# Designing a minibinder against plant SUMO

A phenylalanine on an exposed β-strand marks this site on the small ubiquitin-related modifier (SUMO) of flowering plants. Charged side chains surround it, and a proline lies in a nearby loop.

Target sequence: MSGVTNQEEDKKPTDQSAHINLKVKGQDGNEVFFRIKRSTQLKKLMNAYCDRQSVDLNSIAFLFDGRRLRAEQTPEELEMEDGDEIDAMLHQTGGGGAII

Starting binder, 93 residues: SDDFIMRNLSPRTLRAYVRVYRKALRKLRAARSRRERARLFTLHIADILFQIVGLVYGIPDDEPVVMTKAEVEVLARQLERARRRVEREERAQ

Co-folded model of the target and the binder:
């Protein structure tokens, strides 16, 4: 009489500090929430956002603290905190001054 | 039921998440401000919902889990219903 009825394949809830919850806010005020690892490249968040919003990745600039994010950056290297906000803006909105 | 959480989680997994959810609710009740309560909601309750969604869809740990505000609100209500059901079952043995 084996106990395989209660399989171990169910995962337990985790209290992981390796993950971070971020909010992406569009210009229309809509909000999309993400949970990602602190070590995950933001390109995955950017792609997921654009897929969910049915927009072209090339048409969106993502800003954190007023600075444009690059796809290869991670929350860890940017020292993002849980609950931090990223702004998603159409390319033409910023007028191109943010690099300085 | 037509409930995402109850439909997709085994009873064992559901009870495990409900235990964590009950702990999170106690922390929210102790919050002293709306801002602190919102932070604790994101840190604990929304995080539970993300874990459930990631589990159900088999999302790898290094892939993002994504929800709109409306989806978070719907799932939070479903998690509260699940808590009530689990607690009734615990009393009934």
């Amino acid at each position: 009489m084996s106990g395989v009825t209660n399989q171990e394949e169910d995962k337990k809830p985790t209290d992981q500090s390796a993950h971070i919850n971020l909010k992406v806010k569009g210009q229309d005020g809509n909000e999309v929430f993400f949970r990602i690892k602190r070590s995950t490249q933001l390109k995955k968040l950017m792609n997921a956002y654009c897929d969910r919003q049915s927009v072209d990745l090339n048409s969106i600039a993502f800003l954190f603290d007023g600075r444009r994010l690059r796809a290869e950056q991670t929350p860890e290297e940017l020292e993002m905190e849980d609950g931090d906000e990223i702004d998603a803006m159409l390319h033409q909105t910023g007028g191109g001054g943010a690099i300085i | 039921s037509d409930d995402f959480i109850m439909r997709n989680l085994s009873p064992r997994t559901l009870r495990a998440y409900v235990r964590v959810y009950r702990k999170a609710l106690r922390k929210l009740r102790a919050a002293r401000s709306r801002r602190e309560r919102a932070r604790l909601f994101t840190l604990h309750i929304a995080d539970i919902l993300f874990q459930i969604v990631g589990l159900v869809y088999g999302i790898p740990d290094d892939e993002p889990v994504v929800m709109t505000k409306a989806e978070v609100e719907v799932l939070a209500r479903q998690l509260e219903r699940a808590r009530r059901r689990v607690e009734r079952e615990e009393r009934a043995q």

The binder pairs a short strand with the target's Phe33 and Arg35, and rests its third helix against the same stretch. All structures, and all judgments of whether binding rises, falls or holds, are computed rather than measured. Each mutant is compared with the incumbent, the best design so far.

## 1. F50W

Binder Phe50, in helix 3, lies against target Asn21, Phe33, Phe34 and Arg35. Is binding up, down or flat with F50W?

Sharply down, in the prediction, so the start remains the incumbent. The mutant cannot be placed reliably on the target, perhaps because tryptophan's double ring is too bulky here.

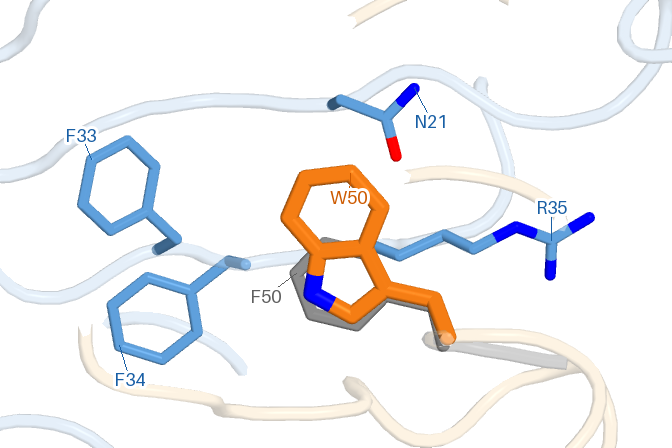
F50W beside target Asn21 and Phe33 to Arg35, with the old side chain gray, the new one orange and target residues blue. Dashes in these pictures mark polar contacts in a single prediction; the text follows the consensus of the predictions, so the two can differ.

## 2. Y17V+T68Q

Binder Tyr17, in helix 2, touches target Pro13, while strand residue Thr68 only grazes the target. Would binding suffer with Y17V+T68Q?

No, it is predicted to hold steady. Val17 loses Pro13, Gln68 reaches target Arg52, and the binder shifts. Gains and losses may cancel.

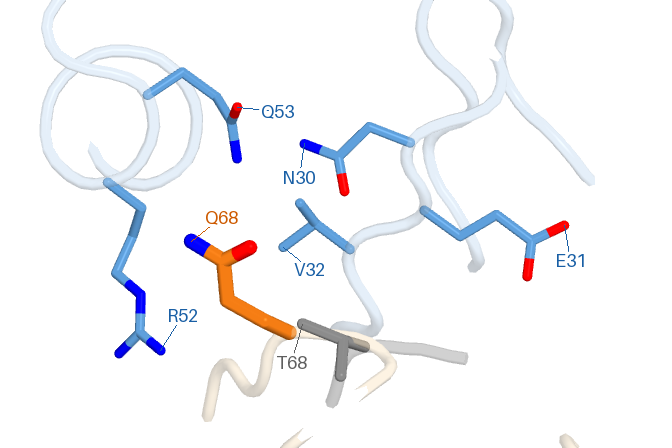
T68Q with target Glu31, Val32 and Arg52.

## 3. D62K

Binder loop residue Asp62 forms a salt bridge and a backbone hydrogen bond with target Lys44. Does binding rise after D62K?

No, predicted binding falls steeply. Both bonds disappear, and the new lysine is probably repelled by target Lys37 and Lys44.

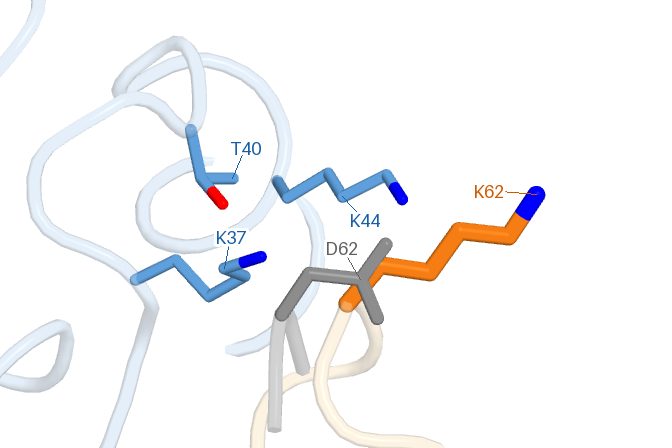
D62K with target Lys37, Thr40 and Lys44.

## 4. F50H

Binder Phe50 covers the target strand from Phe33 to Arg35. Would you keep F50H or drop it?

Keep it: predicted binding improves, making this the incumbent. His50 still covers that stretch and adds a hydrogen bond to Phe33's backbone, while binder Thr42 gains contact with target Asn21, Phe33 and Gly83. The smaller ring may let helix 3 settle better.

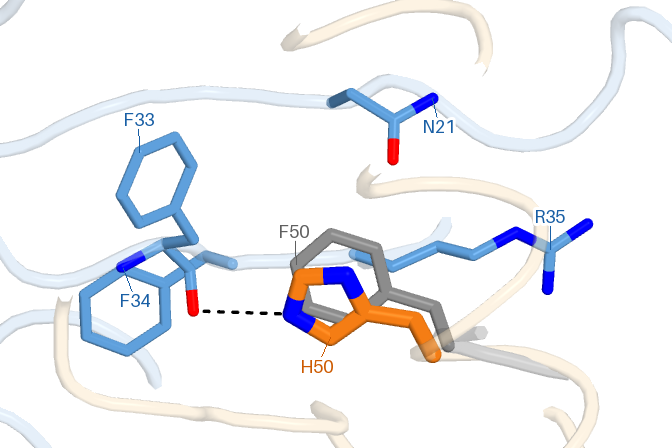
F50H with target Asn21, Phe33, Phe34 and Arg35.

## 5. H50F+V56A

Binder His50 bonds to the backbone of target Phe33; Val56, further along helix 3, has no lasting target contact. Does H50F+V56A strengthen the binder's hold?

No, modelled binding weakens. The hydrogen bond and binder Thr42's new contacts vanish. This mirrors the previous mutant, pointing to the restored phenylalanine, although V56A may contribute.

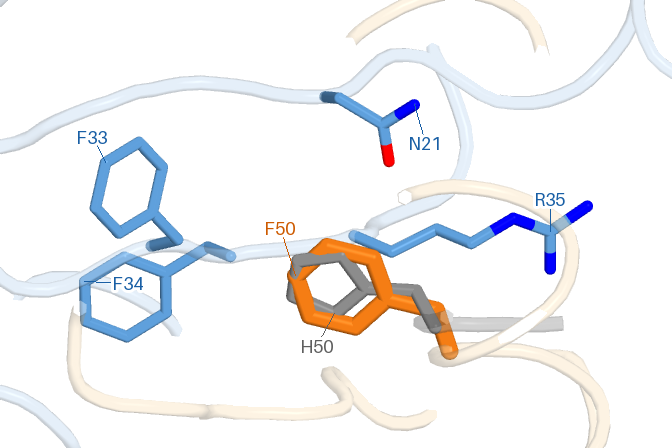
H50F with target Asn21, Phe33, Phe34 and Arg35.

## 6. V66A

On the binder's strand, Val66 touches target Phe34, and its backbone bonds to target Arg52. Up, down or flat: how does V66A affect binding?

Flat, as computed. The Arg52 bond is lost, but alanine still reaches Phe34, suggesting that a small side chain suffices.

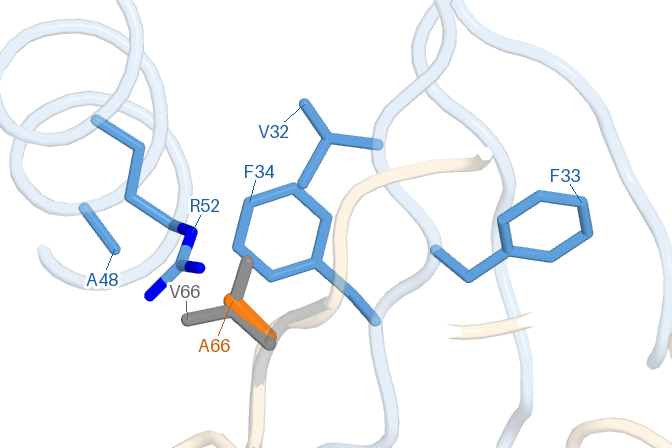
V66A with target Phe34, Ala48 and Arg52.

## 7. L43K

Binder Leu43, in helix 3, rests against Asp82 in a target loop. If L43K were made, would binding suffer?

No, predicted binding improves, and L43K joins F50H in the incumbent. Lys43 still touches Asp82, while binder His50 gains a hydrogen bond to target Asn21 and binder Thr42 reaches target Leu22. A positive charge probably suits the acidic loop, though no salt bridge to Asp82 appears.

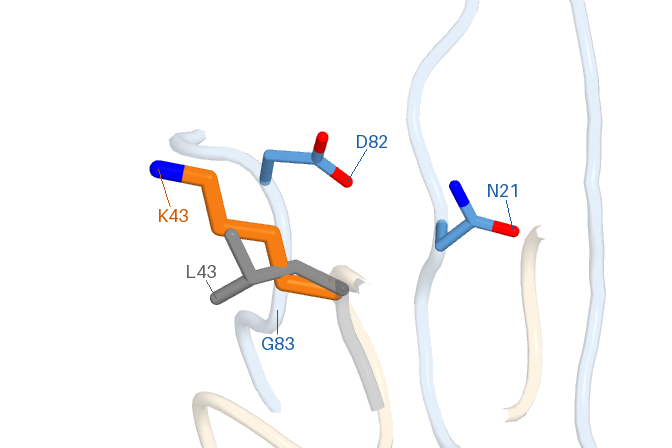
L43K with target Asn21, Asp82 and Gly83.

## 8. M67L

Binder strand residue Met67 pairs backbone to backbone with target Phe33. Does binding rise with M67L?

No, it stays flat in the prediction, and the incumbent stands. Leu67 makes the same bond, which presumably depends little on the side chain.

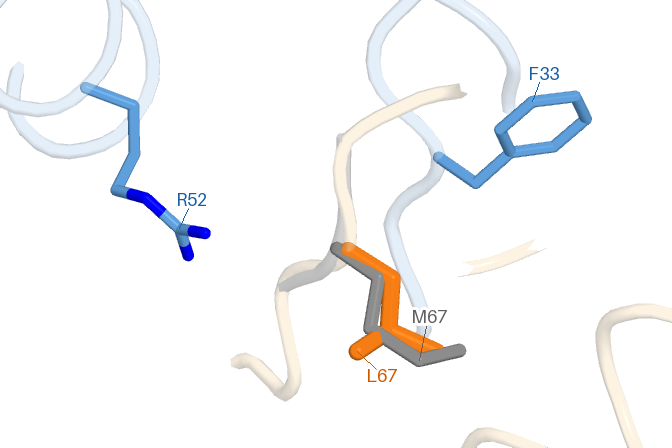
M67L with target Phe33 and Arg52.

## 9. R39T+E71Q

Binder Arg39, in helix 3, touches target Gly83 and bonds to the backbone of target Asp82. Binder Glu71, in helix 4, forms a salt bridge with target Arg52. Is R39T+E71Q worth keeping?

Drop it: computed binding suffers. Thr39 hardly reaches the loop, and Gln71 trades the salt bridge for a hydrogen bond. Either replacement could be responsible.

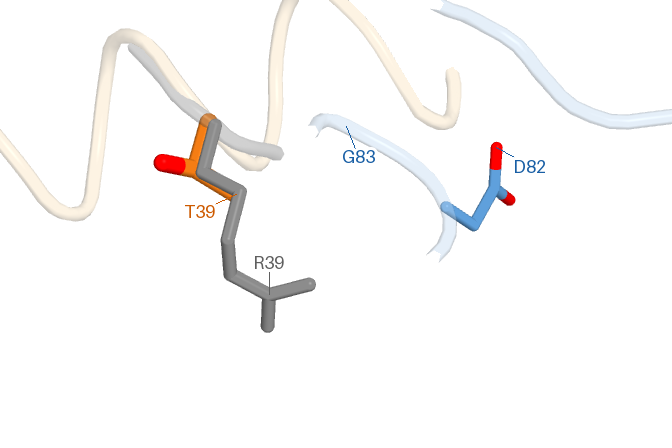
R39T with target Asp82 and Gly83.

## 10. Y57L

Binder Tyr57, in helix 3, makes no consistent target contact. Does Y57L tighten the grip?

No, predicted binding stays roughly where it is. Leucine also stays clear of the target, which likely explains the tolerance.

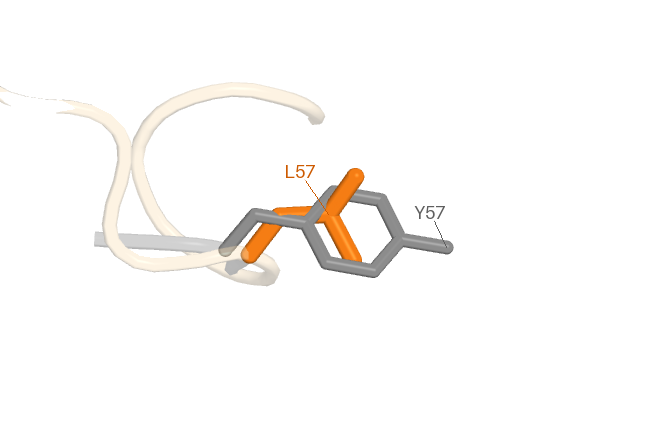
Y57L, with no target residue close enough to draw.

## 11. S10T

Binder Ser10 sits in a loop without a stable hold on the target. Is binding up, down or flat after S10T?

Flat, by the prediction. Threonine adds a methyl group but finds no lasting contact either.

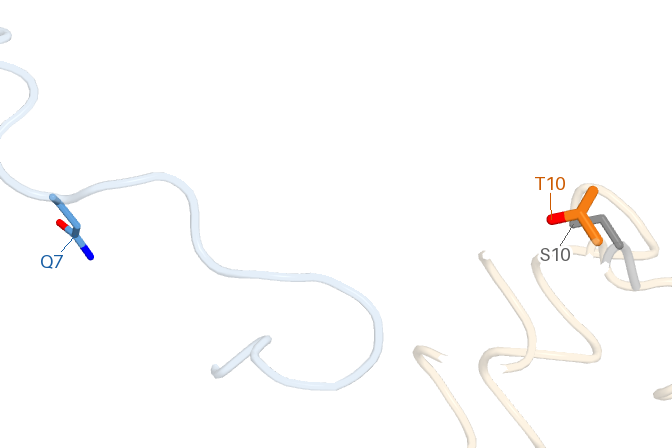
S10T with target Gln7.

## 12. H50L+M67L

Binder His50 hydrogen-bonds to target Asn21 and Phe33, and binder Met67 pairs with Phe33's backbone. Would H50L+M67L hurt binding?

No, modelled binding improves, and both replacements enter the incumbent. Leu50 gives up histidine's hydrogen bonds but still covers target Phe33 to Arg35, while Leu67 preserves the pairing. Since M67L alone is neutral, H50L probably supplies the gain. Fit seems to matter more than hydrogen bonding here: histidine and leucine are both smaller than phenylalanine and tryptophan.

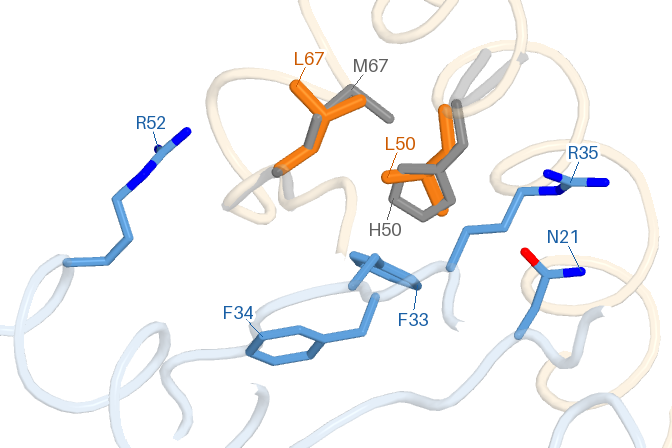
H50L+M67L with target Asn21, Phe33, Phe34, Arg35 and Arg52.

## 13. V20A

Binder Val20, in helix 2, leans on target Pro13. Does V20A raise binding?

No, computed binding stays level. Alanine keeps the contact, so valine's extra bulk appears unnecessary.

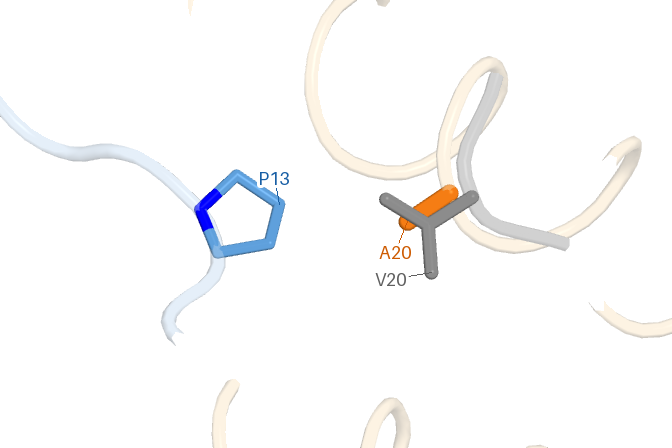
V20A with target Pro13.

## 14. K43R

Binder Lys43 lies against target Asp82. Would you keep K43R or drop it?

Either way, predicted binding hardly shifts, so lysine stays. Arginine retains the contact and the charge, consistent with this loop favoring a positive neighbor. Binder Arg39 gains salt bridges to target Glu81 and Asp84, without evident benefit.

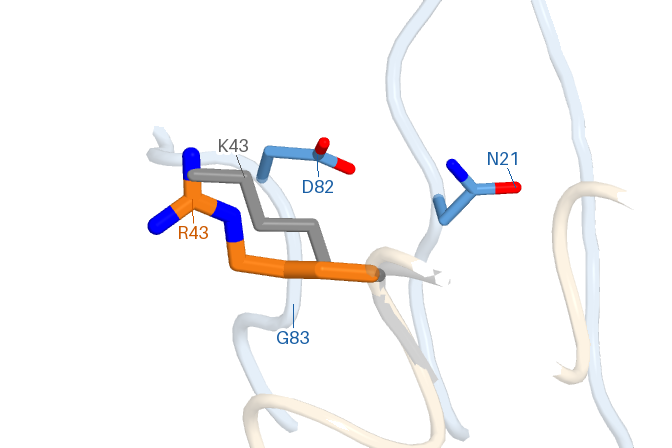
K43R with target Asn21, Asp82 and Gly83.

## 15. A16I

Binder Ala16, in helix 2, sits against target Pro13. Does A16I strengthen binding?

No, predicted binding becomes much weaker. Ile16 still touches Pro13, so the contacts do not explain the loss. A branched side chain may crowd a spot that suits a methyl group.

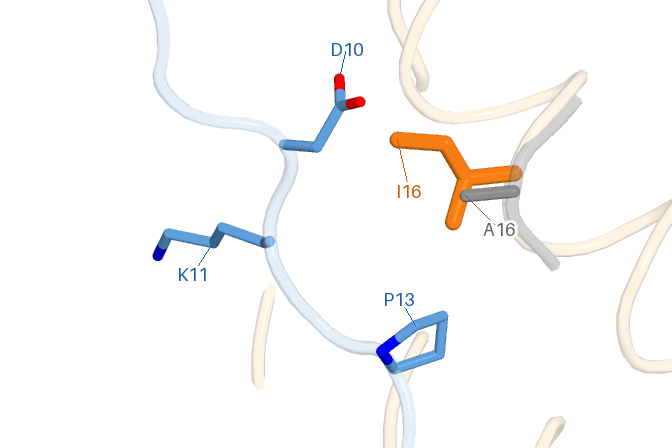
A16I with target Asp10, Lys11 and Pro13.

## 16. K69I

Binder Lys69, in helix 4, touches target Glu31, and their backbones share a hydrogen bond. Up, down or flat with K69I?

Flat, as modelled. Isoleucine keeps both interactions and also reaches target Phe33. The backbone bond may matter more than the charge.

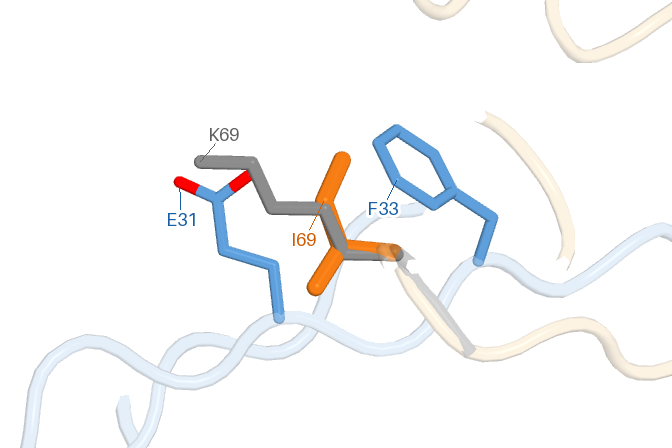
K69I with target Glu31 and Phe33.

## 17. E71G

Binder Glu71 pairs its charge with target Arg52. Would binding suffer with E71G?

No, it is expected to hold steady, although glycine loses the contact. The bridge seems dispensable, hinting that R39T lies behind the loss in mutant 9, though the incumbent differs.

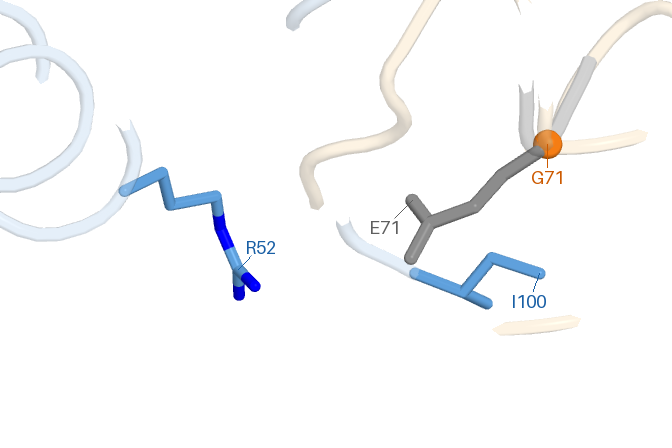
E71G with target Arg52 and Ile100.

## 18. F41Y+L67A

Binder Phe41, in helix 3, touches target Phe33, whose backbone pairs with binder Leu67. Does binding rise after F41Y+L67A?

No, the prediction is flat, and the incumbent stays. Both interactions survive, probably because tyrosine retains the ring and alanine offers the same backbone.

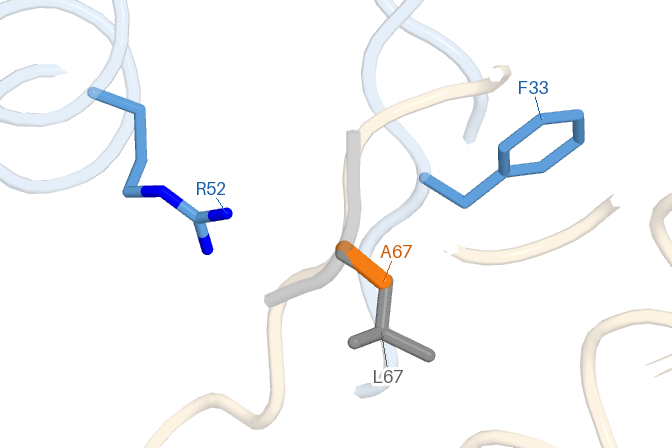
L67A with target Phe33 and Arg52.

## What this target wants

The best design is mutant 12, which carries L43K+F50L+M67L relative to the start. It is predicted to bind far better than the start, and its interface is modelled with confidence.

Final sequence: SDDFIMRNLSPRTLRAYVRVYRKALRKLRAARSRRERARLFTKHIADILLQIVGLVYGIPDDEPVVLTKAEVEVLARQLERARRRVEREERAQ

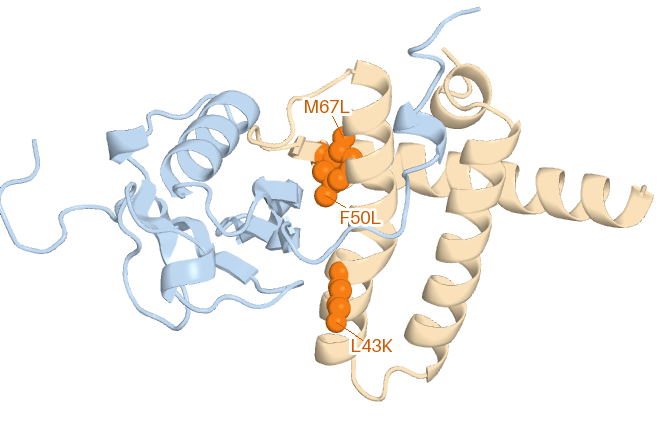
The final complex, with the target pale blue, the binder pale orange and side chains that differ from the start as orange spheres.

The predictions favor backbone pairing of binder residues 65, 67 and 69 with target Arg35, Phe33 and Glu31, with latitude in the side chains at 66, 67 and 69. Against that target strand, they favor a medium-sized residue at binder position 50, with leucine the best of those tried.

Around this core, they favor matching charges: lysine or arginine at binder position 43 beside target Asp82, aspartate at 62 facing target Lys44, and probably arginine at 39. Beside target Pro13, alanine suits binder position 16.

The largest predicted losses mark what to avoid in the binder: tryptophan at 50, lysine at 62 and isoleucine at 16.